The target is an HTH iclR-type domain-containing protein from Burkholderiales: MHKPIAHQIDAYVVDTLMADLCGHDRRPSAFLVYLCLACEAQRRRAEAVPLSLQEIATRTGLAKSTVQTAIRHLKRRGLLDADQVATTAAPLRRVVMPWRDS

The starting nanobody, numbered sequentially along its chain, is: EVQLVESGGGLVQPGGSLRLSCAASGFISRFYAIGWFRQAPGQEREFVALIYMRSGDGDYSDSARGRFTISRDNAKNTVYLQMNSLKPEDTGVYFCAASKDPGVFGAEYYKYWGQGTQVTVSS

Modelled complex:
Amino acid sequence: MHKPIAHQIDAYVVDTLMADLCGHDRRPSAFLVYLCLACEAQRRRAEAVPLSLQEIATRTGLAKSTVQTAIRHLKRRGLLDADQVATTAAPLRRVVMPWRDS
Amino acid sequence: EVQLVESGGGLVQPGGSLRLSCAASGFISRFYAIGWFRQAPGQEREFVALIYMRSGDGDYSDSARGRFTISRDNAKNTVYLQMNSLKPEDTGVYFCAASKDPGVFGAEYYKYWGQGTQVTVSS
């Protein structure tokens, strides 16, 4: 049995953003996609991560169309930047954490 | 330092319109959101509308949706609230507020506040 790997996610995500996206926005899929991207950004120690719609769908268990809708919502909320031009097949997705800028 | 100054309040009859302005002394693009709250006497501040600075899209309270429109002019560093079809229950002091954080529907998440402008809707 290998040792479990922990993700360190800002308390703000769980304590504030979850209720905001799931409750106020009625968009729990947007929260799941945000969490997926934030965890990958932490793993890579990078703000922009190369994940396709299909990869996000596989990791979250969501339909690809649901992931696409969630990404549009996150961009609307300013929690995800516009996709950066990539030289490969996967778009670079920049996770925005506004609470860290003070 | 950021200062927010509201203007455009006044006395108006039911069904009338007002446009509120929130002028900022700093760059409004530095904020996550700028919003409007209102407060009737003896009540807590109530969310009315906000604009997300990154996208330019707005969100509204149920009471404001369909009647109020939030917008911005980045060149003038100003956010506007167009209020149409005003009702007596819209009466109160309207505050402009700014937040750097995504939790934007409660007043407790906004760290920067204007002084307020009075809106009175009565016959």
């Amino acid at each position: 049995m290998h040792k479990p790997i922990a993700h360190q996610i800002d308390a703000y995500v769980v304590d504030t953003l979850m209720a905001d996206l799931c409750g106020h926005d009625r968009r729990p899929s947007a929260f799941l996609v945000y969490l997926c991207l934030a965890c990958e950004a932490q793993r890579r120690r990078a703000e922009a991560v190369p994940l396709s719609l299909q990869e996000i769908a596989t990791r979250t268990g969501l339909a690809k169309s649901t992931v696409q809708t969630a990404i549009r919502h996150l961009k609307r909320r300013g929690l995800l930047d516009a996709d950066q031009v990539a030289t490969t097949a996967a778009p670079l997705r920049r996770v925005v954490m506004p609470w860290r800028d003070s | 330092e950021v200062q927010l100054v509201e203007s455009g309040g006044g006395l108006v009859q039911p069904g009338g319109s007002l446009r509120l302005s929130c002028a900022a002394s700093g760059f409004i693009s530095r904020f996550y959101a700028i919003g409007w709250f209102r407060q009737a006497p003896g009540q807590e501040r109530e969310f009315v509308a906000l604009i997300y600075m990154r996208s330019g899209d707005g969100d509204y309270s149920d009471s404001a949706r369909g009647r109020f429109t939030i917008s911005r002019d980045n060149a003038k560093n100003t956010v506007y609230l167009q209020m149409n079809s005003l009702k007596p229950e819209d009466t109160g002091v309207y505050f402009c507020a700014a937040s750097k954080d995504p939790g934007v529907f409660g007043a407790e998440y906004y760290k920067y506040w204007g002084q307020g402008t009075q809106v009175t809707v009565s016959s």

All structures and binding outcomes described here come from calculation, and none has been measured.

The first mutant, Y52D+Y109Q, is a poorer predicted binder than the starting design, which remains the baseline. In that design, Y52 in the binder's CDR2 lies against target R77 and hydrogen-bonds to it, while Y109 in CDR3 rests on target T16. The mutant cannot be placed reliably on the target, so its contacts are unknown. Replacing two aromatic rings with smaller polar groups may remove useful surface, but the two effects cannot be separated.

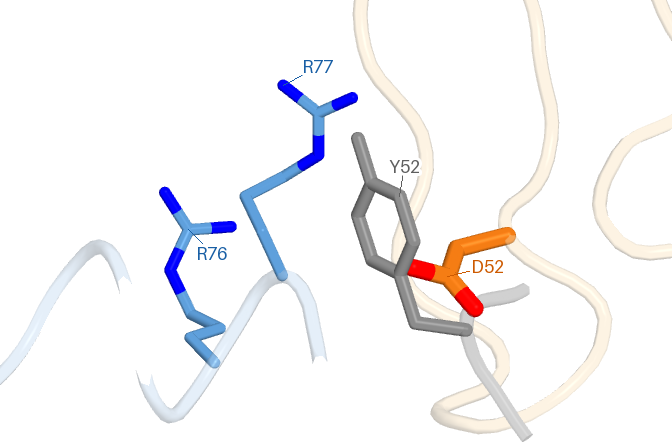
Y52D is shown with target R76 and R77, with the old side chain in gray, the new one in orange and the target's residues in blue. These views use one predicted model apiece and draw its polar contacts as dashes; the description keeps to bonds found in a majority of the models.

G58L, in CDR2, is disfavored by the calculation. The baseline's glycine uses its backbone to hydrogen-bond to target R76. With leucine there is no dependable model of the complex, so any explanation is tentative: a bulky side chain may be hard to accommodate while the backbone stays in position for that bond.

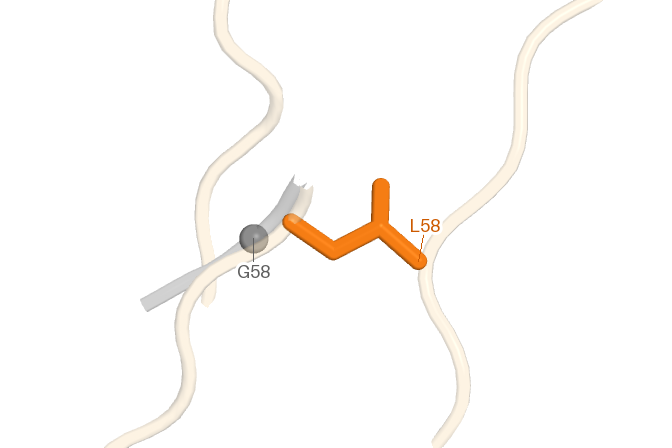
G58L is shown with no target residue near enough to draw.

With P102V, in CDR3, predicted binding is much stronger, and this mutant becomes the baseline. Proline sits among target Y12, L79, P98 and W99, with a backbone hydrogen bond to target R77. Valine keeps most of this, exchanges L79 for L17 and adds a backbone hydrogen bond to Y12. Unlike proline, valine has a backbone NH to donate, so it plausibly adds a bond while still fitting this largely hydrophobic pocket.

Its neighbors adjust too. Binder D101 gains a hydrogen bond to target Y12 as binder G103 loses one, binder F105 leaves target D20, and binder D59 is no longer close to the like charge of target D25.

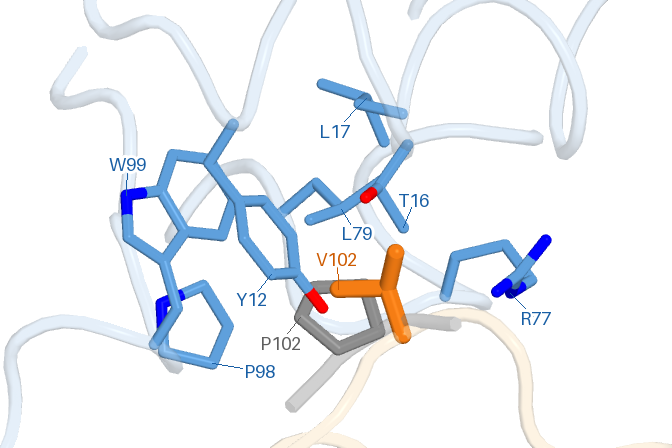
P102V is shown among target Y12, T16, L17, R77, L79, P98 and W99.

The modelled interface deteriorates with F105H, and the mutation is dropped. The CDR3 phenylalanine rests against target H24, whereas histidine only grazes target D20, H24 and D25. Binder D101 also stops packing against target Y12. The smaller, more polar ring appears to give up a useful contact without finding a replacement in this version of the loop.

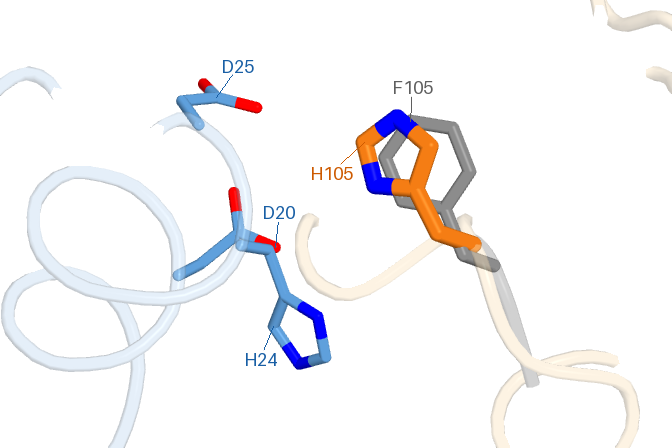
F105H is shown near target D20, H24 and D25.

R54I, in CDR2, weakens predicted binding. The arginine lies across target G78 and V96 and forms a salt bridge with target D81, although it also comes near the positive charge of target R94. Isoleucine preserves the contacts with G78 and V96 but has no charge. This suggests that the salt bridge is worth more than any relief from repulsion by R94.

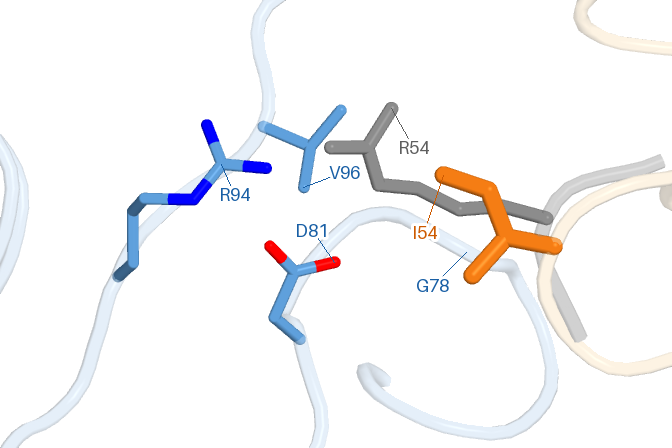
R54I is shown with target G78, D81, R94 and V96.

The CDR3 double mutant D101E+G103K is favored by the calculation, and both mutations enter the baseline. At binder position 101, glutamate packs against target Y12 and hydrogen-bonds to it, just as aspartate does. The visible change is at 103, where glycine only brushes target Y12 and D20, but lysine settles against target T16 and D20. A long, positive side chain is a reasonable partner for an acidic patch, although no salt bridge appears in the model. Neither mutation is tested alone, so the gain belongs to the pair.

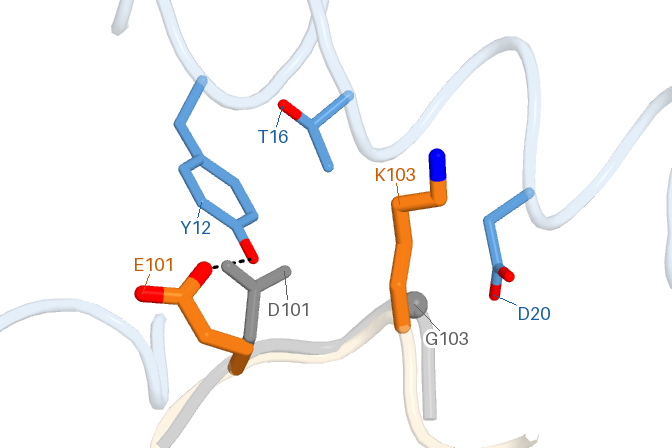
D101E+G103K is shown beside target Y12, T16 and D20.

E101W gives a poorer predicted binder than this new baseline. Tryptophan still lies against target Y12, but the hydrogen bond made by glutamate is gone. A carboxylate is a good acceptor for a tyrosine hydroxyl, and a large aromatic surface apparently does not compensate for losing that kind of pairing.

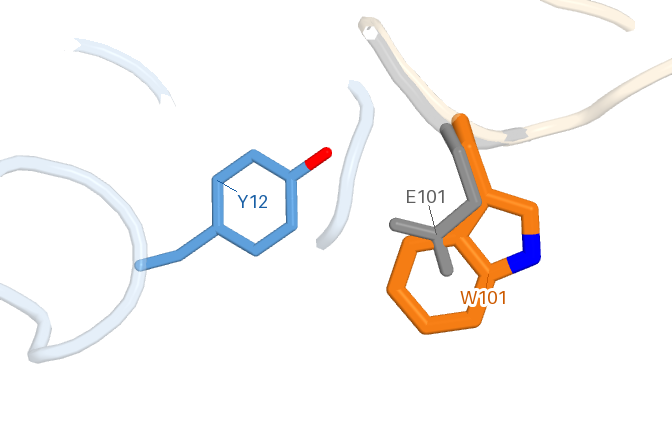
E101W is shown next to target Y12.

Predicted binding is far weaker with V102F. The binder's valine touches target Y12, L17, P98 and W99, and its backbone bonds to both Y12 and R77. Phenylalanine contacts target Y12, L17, D20, R77 and L79, but leaves P98 and W99 and retains only the backbone bond to R77. Next door, binder E101 loses both its hydrogen bond and its packing with Y12. The ring is probably too large to sit as valine does, displacing the loop from Y12. Reaching additional residues need not mean fitting better.

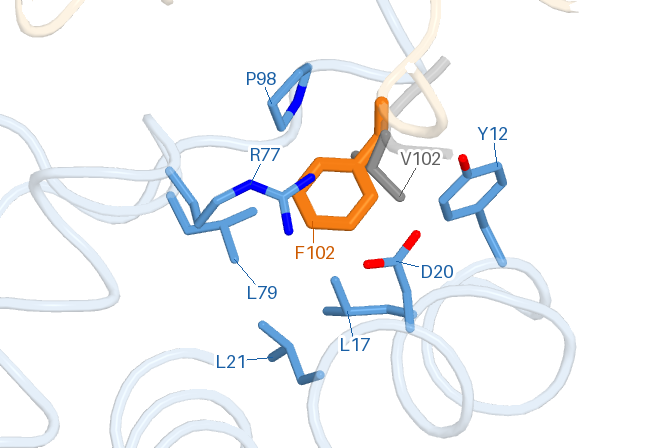
V102F is shown among target Y12, L17, D20, L21, R77, L79 and P98.

With G106E, in CDR3, the modelled interface improves, and the mutation is carried forward in the baseline. Neither glycine nor glutamate makes a persistent contact with the target here. Elsewhere, binder V102 gains contact with target D20 and loses it with target P98. An indirect effect on the loop's shape or charge is possible, but the contacts do not explain the gain.

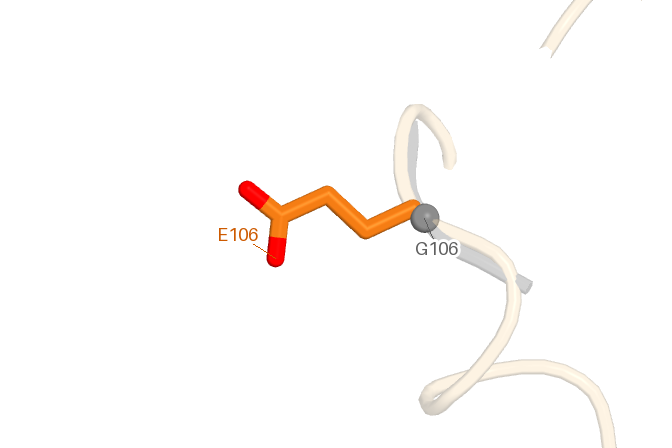
G106E is shown with no target residue within drawing range.

F105H, tried again on the current baseline, leaves predicted binding about the same, and phenylalanine is retained. This time histidine keeps the packing against target H24 and adds a hydrogen bond to it, while binder E101 loses its packing with target Y12 and binder V102 with target D20. These changes may roughly cancel. The same mutation is disfavored before D101E, G103K and G106E are present, so a substitution's computed effect can depend on the loop around it.

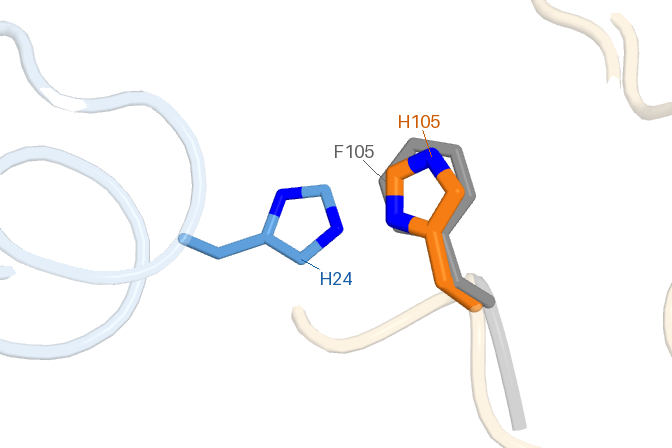
F105H is shown beside target H24.

D57E, in CDR2, makes no appreciable difference to the calculation and is not adopted. Both acidic side chains lie against target R76. Glutamate keeps the charge and adds one methylene group, and the extra reach finds no new partner.

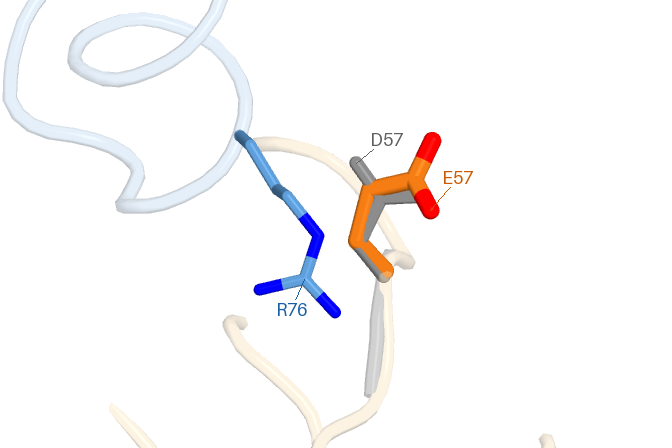
D57E is shown with target R76.

The calculation disfavors E101V. Where glutamate both packs and hydrogen-bonds with target Y12, valine hardly reaches it. Binder K100 also loses a salt bridge to the target's own D101, and binder V102 loses contact with target D20. Taken with E101W, this suggests that binder position 101 needs a hydrogen-bonding partner for Y12, a role that neither a large nor a small hydrophobic residue fills.

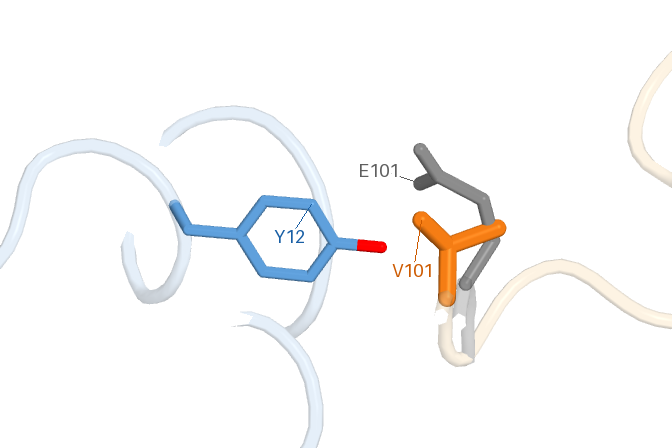
E101V is shown near target Y12.

R54Y is a poorer predicted binder than the baseline. The tyrosine looks well connected: it keeps the contacts with target G78 and V96, lies against target D81, and hydrogen-bonds to both D81 and target R94. It also removes the positive charge near R94. What it cannot supply is arginine's salt bridge to D81, and as with isoleucine, that missing charge pair is the likely cost.

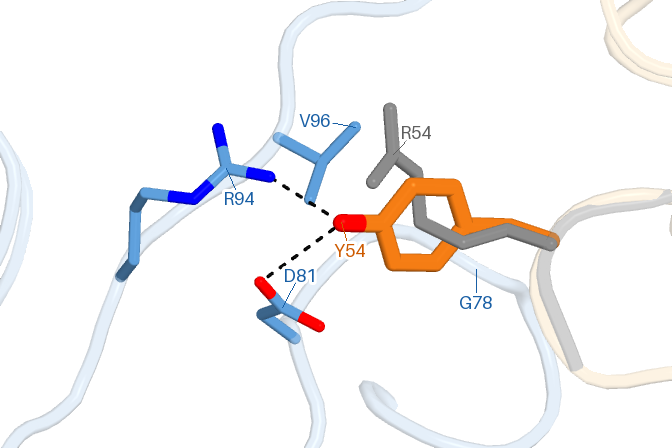
R54Y is shown among target G78, D81, R94 and V96.

With Y32F, in CDR1, the modelled interface deteriorates. The tyrosine hydrogen-bonds to both the backbone and the side chain of target R77, and rests on R77 and target P98. Phenylalanine keeps that packing and extends it to target G78 and L79, but makes neither bond. Binder E101 also loses its packing with target Y12. Since the two side chains differ only by a hydroxyl, the comparison points to that group as an anchor on R77.

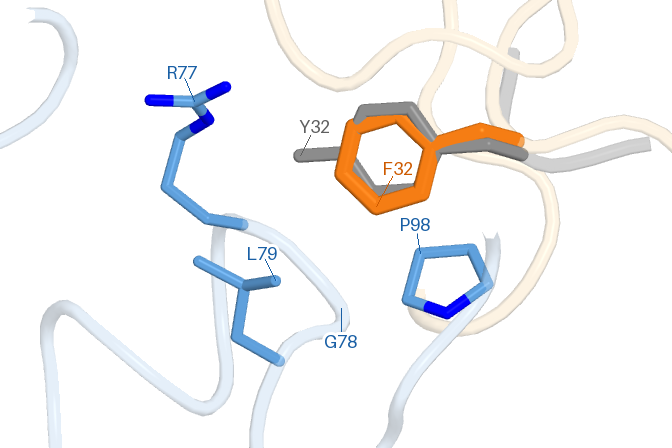
Y32F is shown with target R77, G78, L79 and P98.

Predicted binding is essentially unchanged by G58A, so the baseline keeps its glycine. Alanine makes the same backbone hydrogen bond to target R76. Set beside G58L, which is tested on the starting design, this suggests that the position tolerates a methyl group more readily than a large branched side chain.

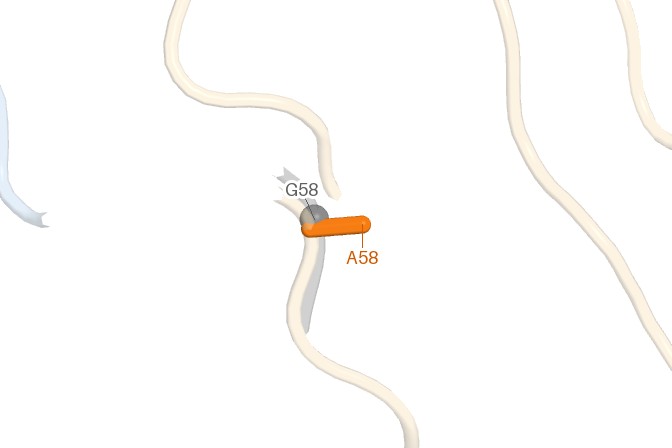
G58A is shown without target residues, as none lies close enough.

E101F+K103S weakens predicted binding. At binder position 101, phenylalanine lies against target Y12 and W99 but lacks glutamate's hydrogen bond to Y12. At 103, the short serine only skims target Y12, T16 and D20, where lysine rests against T16 and D20. Either loss could matter. The first echoes the other hydrophobic replacements at 101, but this mutant cannot show how the cost is divided.

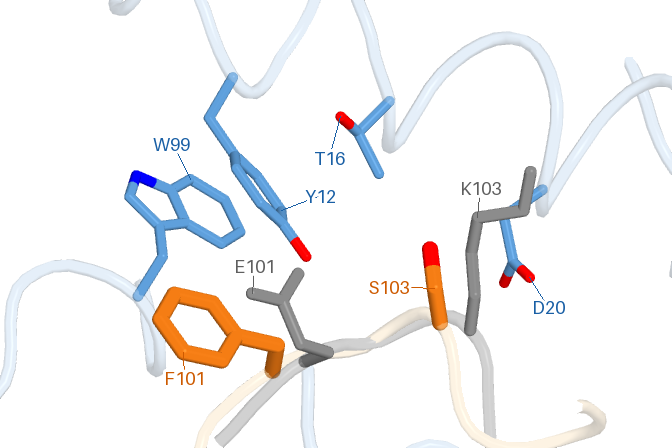
E101F+K103S is shown beside target Y12, T16, D20 and W99.

R54T is disfavored by the calculation. Threonine touches only target G78, giving up both the contact with target V96 and the salt bridge to target D81. Binder Y32 gains a contact with G78, which evidently does not make up the difference. Aliphatic, aromatic and small polar replacements have now all fallen short of arginine, and their shared inability to pair charges with D81 is the simplest explanation.

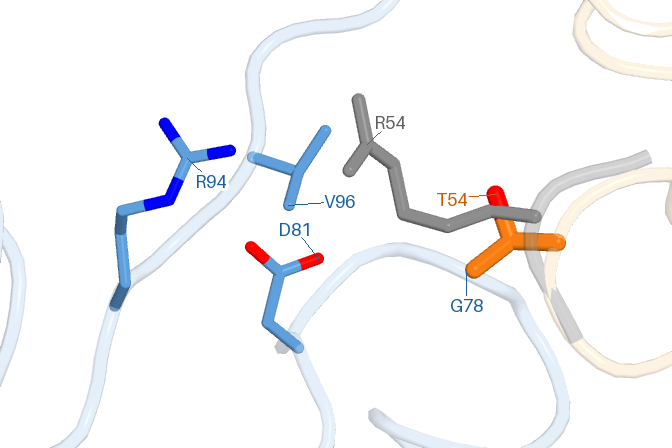
R54T is shown near target G78, D81, R94 and V96.

S55G+V102L is a much poorer predicted binder than the baseline. In CDR2, serine lies against target R76 and hydrogen-bonds to its backbone, while glycine makes no lasting contact. In CDR3, leucine preserves the backbone bonds to target Y12 and R77 and the contacts with target Y12, L17 and W99, touching P98 in place of D20. Binder E101 loses its packing with Y12. The drop could come from the missing serine, from the larger leucine nudging the loop, or from both.

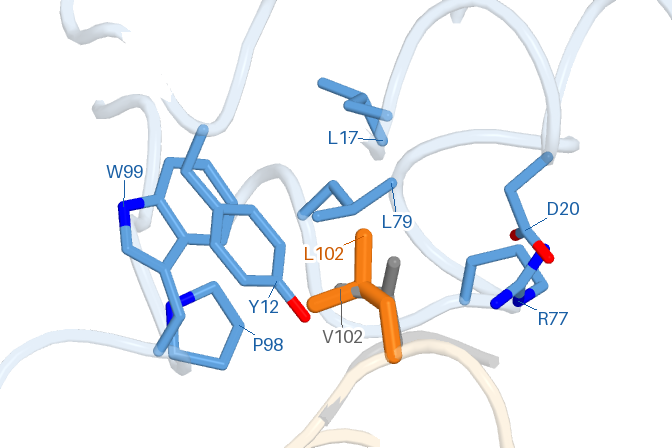
V102L is shown among target Y12, L17, D20, R77, L79, P98 and W99.

The modelled interface deteriorates sharply with V102S. Serine keeps both of valine's backbone bonds and adds side-chain hydrogen bonds to target Y12 and D20, and the backbone of binder K100 gains a bond to that of target W99. However, of valine's packing partners, target Y12, L17, D20 and W99, only W99 remains. A hydroxyl must give up bonds to water when it enters an interface, so the new bonds probably repay little of the lost hydrophobic contact.

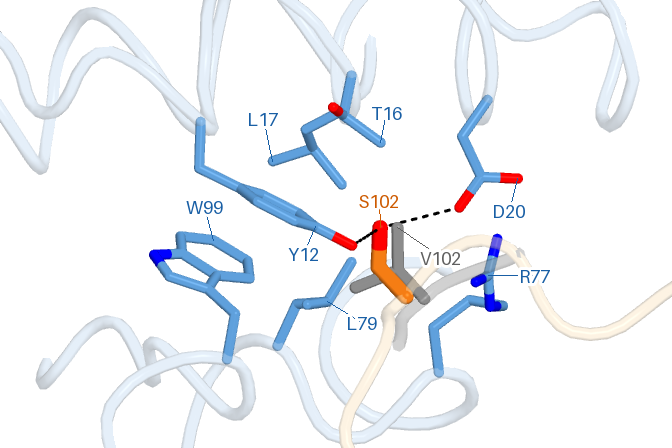
V102S is shown with target Y12, T16, L17, D20, R77, L79 and W99.

The best design overall is D101E+P102V+G103K+G106E, with all its mutations in CDR3. Its predicted binding is much stronger than that of the starting nanobody, and its interface is modelled with moderate confidence.

Its sequence is: EVQLVESGGGLVQPGGSLRLSCAASGFISRFYAIGWFRQAPGQEREFVALIYMRSGDGDYSDSARGRFTISRDNAKNTVYLQMNSLKPEDTGVYFCAASKEVKVFEAEYYKYWGQGTQVTVSS

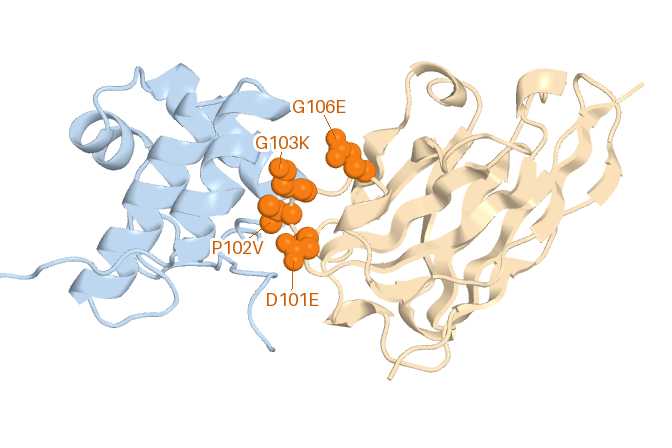
The whole final complex is shown with the target in pale blue, the binder in pale orange and the side chains of D101E+P102V+G103K+G106E as orange spheres.

Against this target, the predictions favor above all a compact hydrophobic residue at binder position 102, seated against target Y12, L17 and W99, with a backbone able to bond to Y12 and R77. Valine serves best among those tried. Proline, phenylalanine and serine fare far worse, as does leucine when paired with S55G. Around it, the calculation prefers an acidic hydrogen-bond acceptor at 101 for target Y12, and favors glutamate there together with a lysine at 103 reaching target T16 and D20. It also prefers a ring at 105 that stays against target H24 and, for reasons the contacts leave open, glutamate over glycine at 106.

Outside CDR3, the predictions favor a tyrosine with its hydroxyl at binder position 32 for target R77, and an arginine at 54 for target D81. Binder Y52 and S55, which engage target R77 and R76 respectively, seem worth keeping, although each is changed only in a double mutant. Near R76, either acid serves at binder position 57, and either glycine or alanine at 58. The changes to avoid, on these predictions, are added bulk at 58 or 102, a small polar side chain at 102, and any exchange of the hydrogen bonds at 32 and 101 or the salt bridge at 54 for more contact surface.